Q: The target is a DUF2505 domain-containing protein: MPTPLKVTQQYDAPAAEVFALYNDRDFIQGRLDDSGALDPKVQAFEPTEDGVTIVTRQAIPASVLPSMVASMIQGDPATERTETWKADGEGYTADFLLTVKGAPATIKGTMSLVNAGPGSTLTVVGTAAVPIPLFGSKIEGVIAKQITELLAMEETYTRARLAG

The starting minibinder is: DEEDFFDFLSDFDDEDDEALRAELRRILDIFDDMIDEVRDDADDDDGDDDASRAAERIALFFTLALTIVVNKLLRRRRQ

This is the structural model for those sequences.
Amino acid sequence: MPTPLKVTQQYDAPAAEVFALYNDRDFIQGRLDDSGALDPKVQAFEPTEDGVTIVTRQAIPASVLPSMVASMIQGDPATERTETWKADGEGYTADFLLTVKGAPATIKGTMSLVNAGPGSTLTVVGTAAVPIPLFGSKIEGVIAKQITELLAMEETYTRARLAG
Amino acid sequence: DEEDFFDFLSDFDDEDDEALRAELRRILDIFDDMIDEVRDDADDDDGDDDASRAAERIALFFTLALTIVVNKLLRRRRQ
């Protein structure tokens, strides 16, 4: 049974100002760089009439993985995150997918960015699904916790960019 | 094997990094228990192939979580 993921981010700016950052390739690259990722890439950045599709990728060198983990993986692992944003009323929504190359995903769900008074709220709702009998839910919990913390770091980065 | 990873972690030995190192160790303990269980359940020739693929899938999923924690450590070093 997939593990649910729900995270909110709060901003002092309207949804349109926050989305303007998401629709800025340099902002997306900066957010990736701020996460500590080694040599991360904006693989695709495709604005549309009312949205944007963003694909980012991080290769994971074996040197940053424990050898007990790295020895079980063939090739070079990489993570990929896809967000497909669109306007939705006065706000914005996205589908997102986070995968590791070679594994059948999957952290997936939706994001909703809506005005909240003079500010805005981003709500991320999704699931972590690891289809491994007996063990999947424990792995899912580890993943969900780390993604929650990553999104909190992203909130801090985004708040800083809005302020300045 | 684990000693090589802990050599890497020796560069992150200040008190501010202790929580992140503990989190990495906790994640690795969970991983090690799961790999032991998958390998203990392997039986004959067919089971060995399935266990090897399961272990790789587990490792790939743990890579996702481990990378986020390691990136936090790398981020602190760069600041």
């Amino acid at each position: 049974m997939p593990t649910p993921l729900k995270v909110t981010q709060q901003y002092d700016a309207p949804a349109a100002e926050v989305f303007a950052l998401y629709n800025d390739r340099d902002f997306i690259q900066g957010r990736l760089d701020d996460s500590g990722a080694l040599d991360p890439k904006v693989q695709a950045f495709e604005p549309t009439e009312d949205g944007v599709t963003i694909v980012t990728r991080q290769a994971i060198p074996a040197s940053v993985l424990p050898s007990m983990v790295a020895s079980m993986i063939q090739g070079d692992p990489a993570t990929e995150r896809t967000e497909t944003w669109k306007a939705d009323g006065e706000g914005y929504t996205a589908d997102f997918l986070l995968t590791v190359k070679g594994a059948p995903a999957t952290i997936k769900g939706t994001m909703s960015l809506v005005n909240a008074g003079p500010g805005s709220t981003l709500t991320v709702v999704g699931t972590a699904a690891v289809p491994i009998p007996l063990f999947g839910s424990k792995i899912e919990g580890v993943i969900a916790k780390q993604i929650t913390e990553l999104l909190a770091m992203e909130e801090t980065y985004t708040r800083a960019r809005l302020a300045g | 094997d684990e000693e090589d990873f802990f050599d890497f972690l020796s560069d992150f030995d200040d008190e501010d990094d202790e929580a992140l190192r503990a989190e990495l160790r906790r994640i690795l303990d969970i991983f090690d228990d799961m790999i032991d269980e998958v390998r203990d359940d392997a039986d004959d020739d067919d089971g060995d192939d399935d266990a090897s693929r399961a272990a790789e899938r587990i490792a790939l999923f743990f890579t996702l979580a481990l990378t986020i924690v390691v990136n936090k450590l790398l981020r602190r070093r760069r600041q």

A: The structures and binding outcomes here are all computed, not measured.

Q: Would L60T with I68K in the binder disrupt binding to the target?

A: Yes, predicted binding is severely disrupted, so the starting design remains our reference. On binder helix 3, L60 rests against target I73, V100, G102 and A103, and I68 against target Q146, I147 and L150. A shorter polar side chain and a charge probably suit these largely nonpolar surfaces poorly, but the variant cannot be placed reliably, and neither change can be blamed alone.

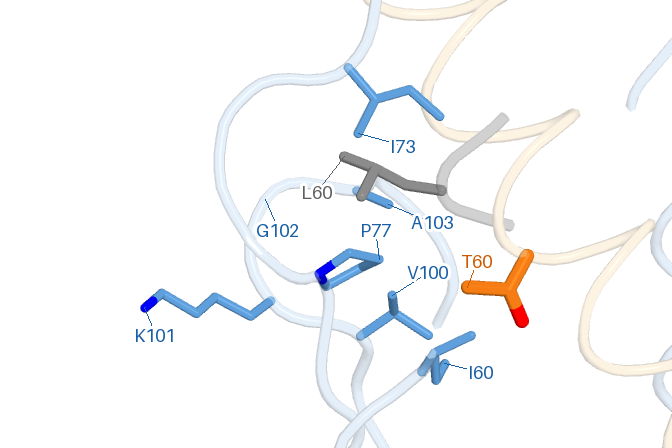
L60T near target I73, V100 and A103, with the old side chain gray, the new one orange and target residues blue. These views use one predicted model apiece and draw its polar contacts as dashes; only those that persist from model to model count as bonds in the text.

Q: Quick sanity check on F31E with K72R: gain, loss, or wash?

A: A large predicted loss. F31, on binder helix 2, meets target M68, V69 and M72. K72, on helix 3, forms a salt bridge with target E149, hydrogen-bonds to Q146 and touches M153. Arginine keeps the charge, so glutamate in a greasy patch is the likelier problem, though the changes come together and the new binding arrangement is uncertain.

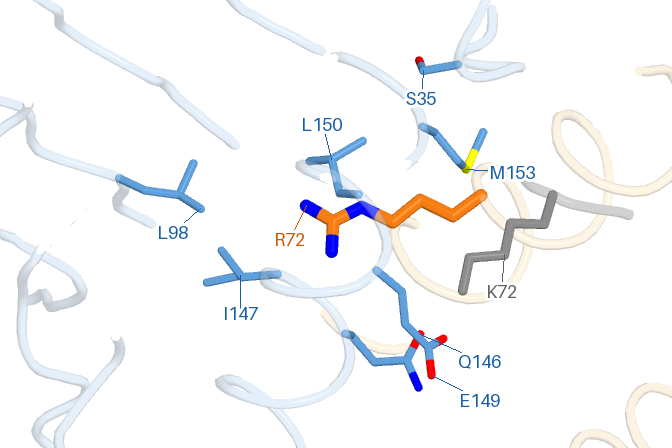
K72R, overlaid on the reference pose, near target Q146, E149 and M153.

Q: Evaluate F61M: better binder, worse binder, or equivalent?

A: Equivalent in the prediction, so it is not kept. This helix 3 position still touches target A103, P104, A105 and V130, trading P131 and I132 for I139. Flexible, hydrophobic methionine seems an adequate substitute for the ring.

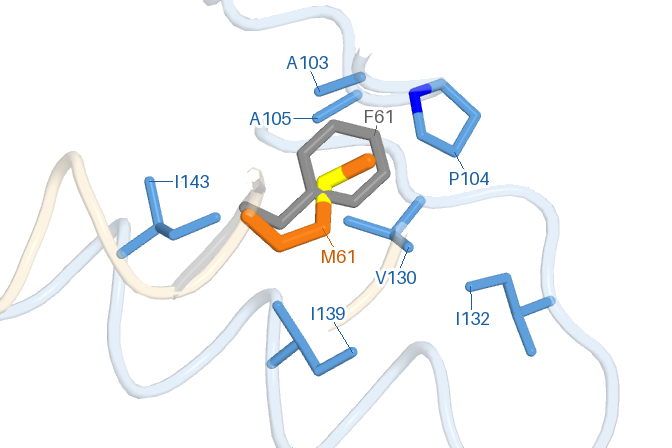
F61M among target A103, P104, A105, V130, I132 and I139.

Q: Does E23Q with I35Y improve complementarity at the interface?

A: No, modelled binding worsens sharply. On helix 2, E23 has a salt bridge to target K145 and a hydrogen bond to Q146, whereas neutral glutamine only grazes them. Tyrosine at 35 keeps target M72 and adds M68, while binder E56 loses its hold on target I73 and Q74. The lost charge pair, the extra bulk or both could be responsible.

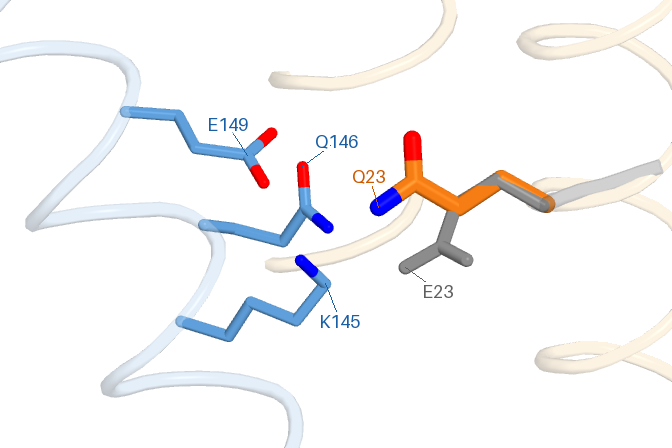
E23Q beside target K145, Q146 and E149.

Q: Say what L28M does to the interaction with the target.

A: Nothing notable; the interaction is expected to hold, and the reference stays. This helix 2 side chain remains hydrophobic, keeps target P66 and also reaches V69, while some contacts elsewhere drop away.

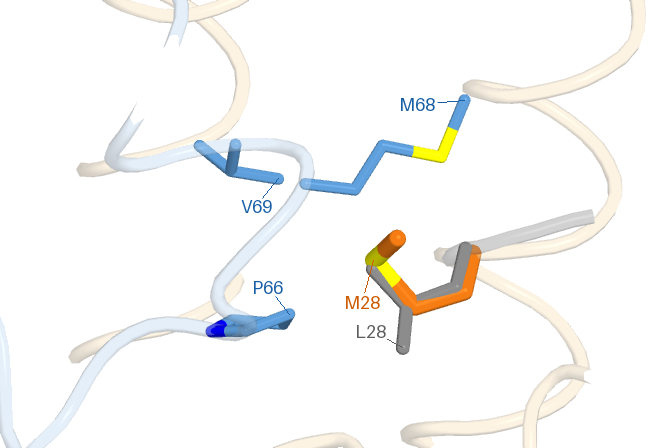
L28M near target P66, M68 and V69.

Q: Would E2K disrupt binding?

A: No, predicted binding looks undisturbed. E2, on helix 1, lies against target M68, which lysine hardly reaches. The glutamate has no salt bridge with the target to lose, which may explain the tolerance. The change is not kept.

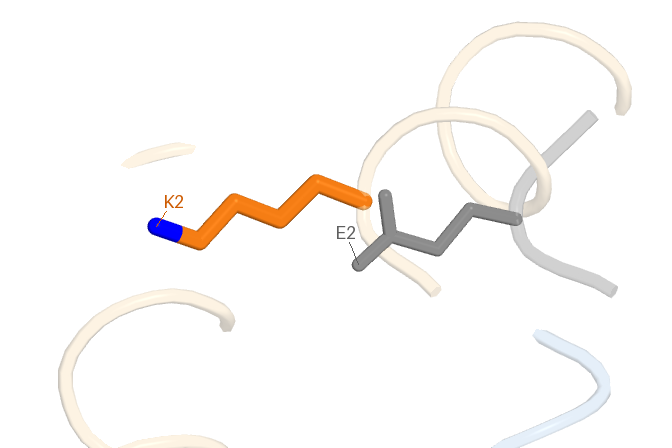
E2K, with the earlier binder overlaid on the new pose and no target residue near enough to draw.

Q: And D1G: gain, loss, or wash?

A: A computed wash, leaving the reference as it is. The binder's first residue hydrogen-bonds to target S67 through its backbone, which glycine does too.

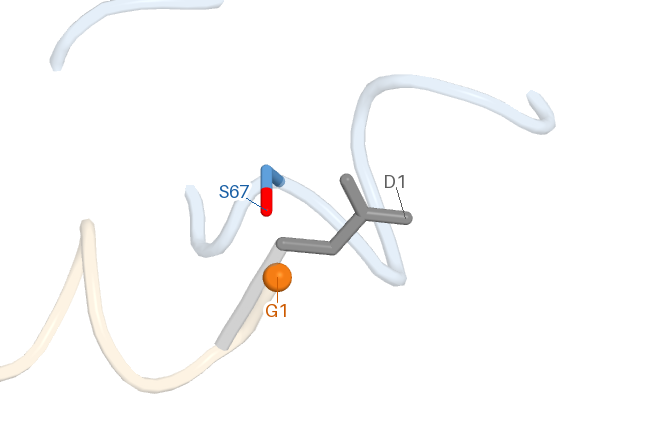
D1G beside target S67.

Q: Evaluate N71L: better, worse, or equivalent?

A: A far worse binder, by prediction. N71, on helix 3, sits against target G36 and A37 and hydrogen-bonds to Q58. Leucine keeps that packing and adds target S35, but its side chain cannot form the bond. Binder E56, R57 and A59 lose contacts too, suggesting that the amide helps seat the whole helix.

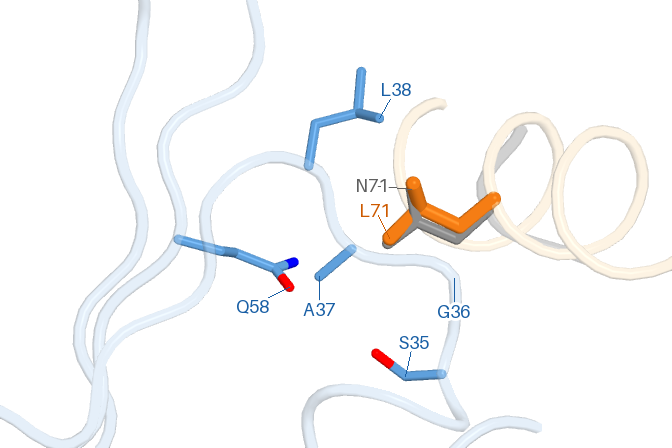
N71L near target S35, G36, A37 and Q58.

Q: Does F5E with E37N improve the fit?

A: No, predicted binding worsens. F5, on helix 1, covers target L65 and P66, whereas glutamate touches M68 instead. Position 37, on helix 2, keeps target F135 but loses its charge. The bond from binder D1 to target S67 also goes. The two changes' effects cannot be separated.

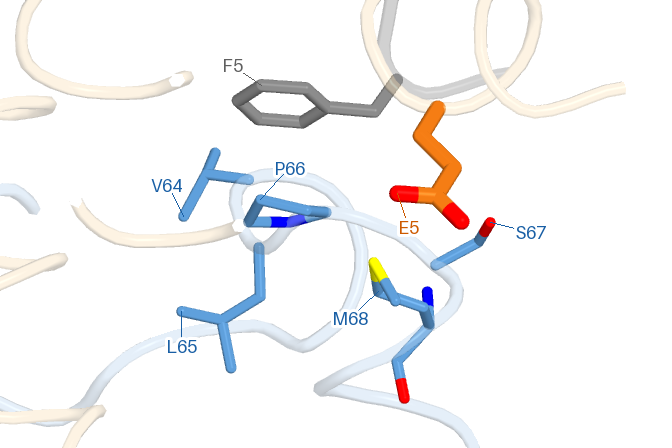
F5E near target L65, P66 and M68.

Q: Say what N71E with R78E does to the interaction.

A: It greatly loosens the modelled interaction, leaving no trustworthy placement. In the reference, these helix 3 residues hydrogen-bond to target Q58 and the backbone of G36, respectively. The glutamates may upset those bonds, and may be repelled by target D33 and D34.

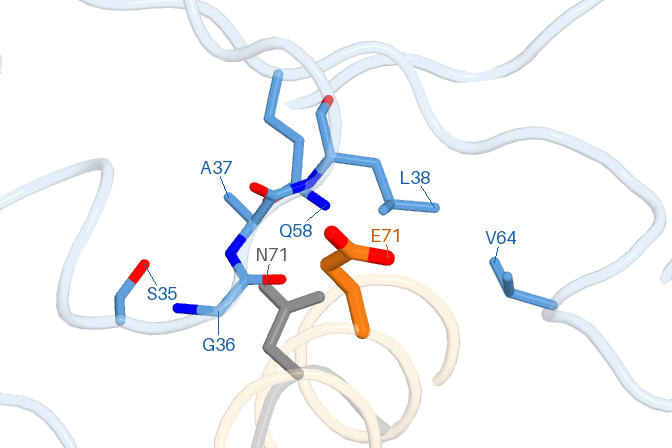
N71E, overlaid on the reference pose, near target G36, A37 and Q58.

Q: Would D41R disrupt binding?

A: No, it enhances predicted binding, and this variant becomes the reference. D41, on helix 2, has no consistent target contact, but arginine reaches target L134. Its long side chain plausibly extends the packing against this hydrophobic loop. The gain comes even though binder K72 loses its hydrogen bond to target Q146 and binder R57 leaves target P104.

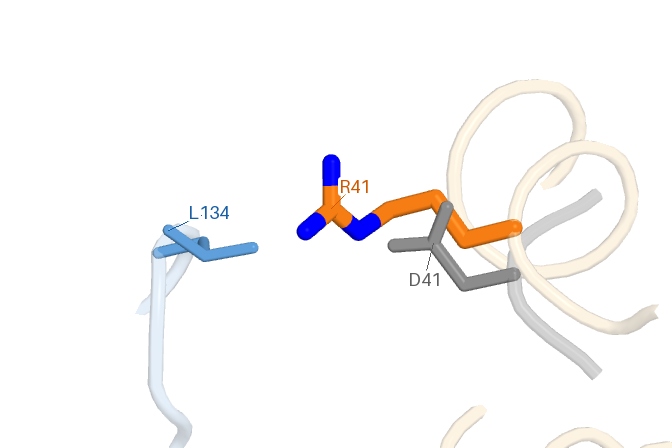
D41R beside target L134.

Q: Quick check on M34I with L74R: gain, loss, or wash?

A: A predicted gain, so both join D41R in the reference. On helix 2, isoleucine keeps target F135 and I139 but gives up K138, while binder I30 picks up target V142. On helix 3, arginine touches target L38 as leucine does. The more rigid isoleucine may fit its hydrophobic patch better, but neither change can take sole credit.

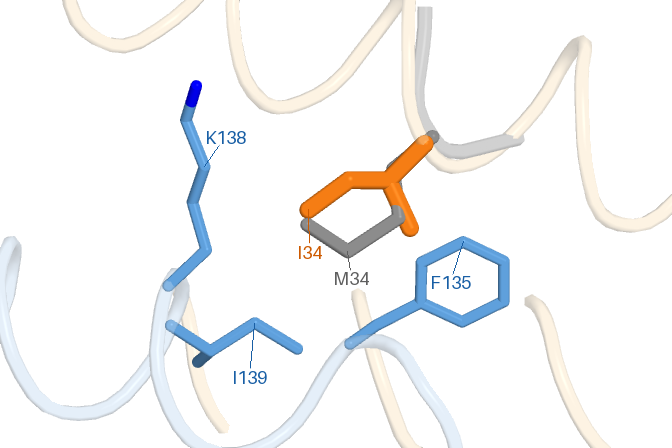
M34I near target F135, K138 and I139.

Q: Evaluate F62W: better, worse, or equivalent?

A: Predicted to be much worse. Either ring on helix 3 touches target I139, but with tryptophan, binder I34 loses that same residue and binder A65 loses target V142. The larger ring probably crowds its neighbours out of position.

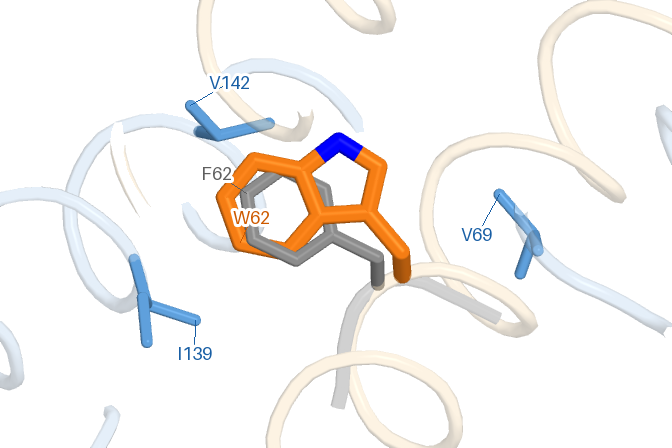
F62W among target V69, I139 and V142.

Q: Does F5Y with R74L improve complementarity?

A: No, computed binding is essentially unchanged, and the reference stands. Tyrosine on helix 1 gives up target L65 and P66 without finding a steady partner, while the restored leucine still meets target L38. This hints that M34I matters more than L74R, although F5Y could mask an effect.

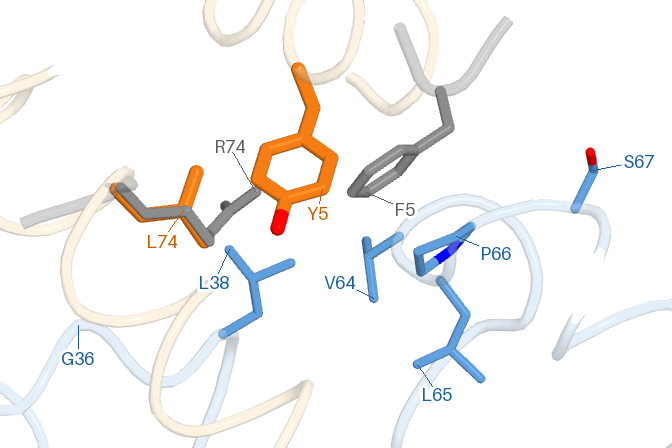
R74L and F5Y with target L38, L65 and P66.

Q: Say what F5N does to the interaction.

A: Nothing notable; the predicted interaction holds, although asparagine also lets go of target L65 and P66. The ring therefore seems dispensable in this reference. The earlier loss with F5E and E37N may instead reflect the added charge at binder position 5 or the change at 37.

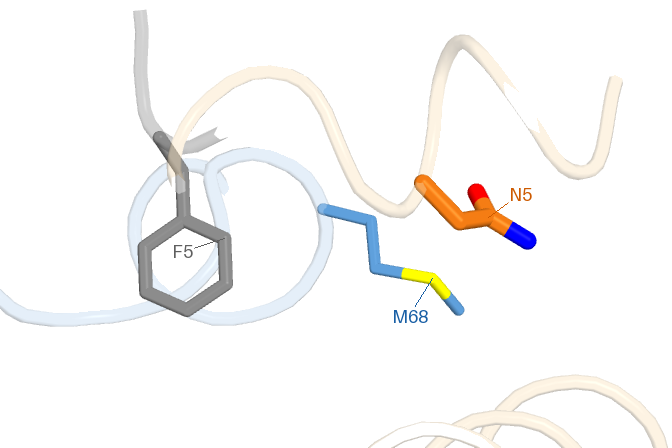
F5N near target M68, with the earlier binder overlaid on the new pose.

Q: Which design is best overall?

A: The one carrying M34I, D41R and L74R. It has a confidently modelled interface and is predicted to bind far better than the start: DEEDFFDFLSDFDDEDDEALRAELRRILDIFDDIIDEVRDRADDDDGDDDASRAAERIALFFTLALTIVVNKLRRRRRQ

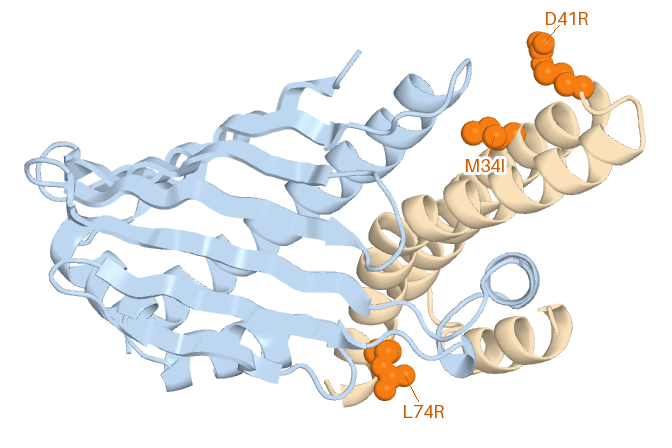
The final complex, with the target pale blue, the binder pale orange and side chains that differ from the start as orange spheres.

Q: What does this target want from a binder?

A: The predictions favor a hydrophobic face on binder helices 2 and 3. F31 covers target M68, V69 and M72; L60 and I68 meet other largely nonpolar patches; and I34 and F62 share target I139. Binder position 61 accepts phenylalanine or methionine.

Around that face, they favor binder N71 bonding to target Q58, arginine at 41 reaching target L134, and probably E23 pairing with target K145. Binder positions 1, 2, 5, 28 and 74 allow some variation.

Avoid tryptophan at 62 and leucine at 71. Paired changes also argue, less directly, against polar or charged residues at 31, 60 and 68, tyrosine at 35, and glutamate at 5, 71 or 78.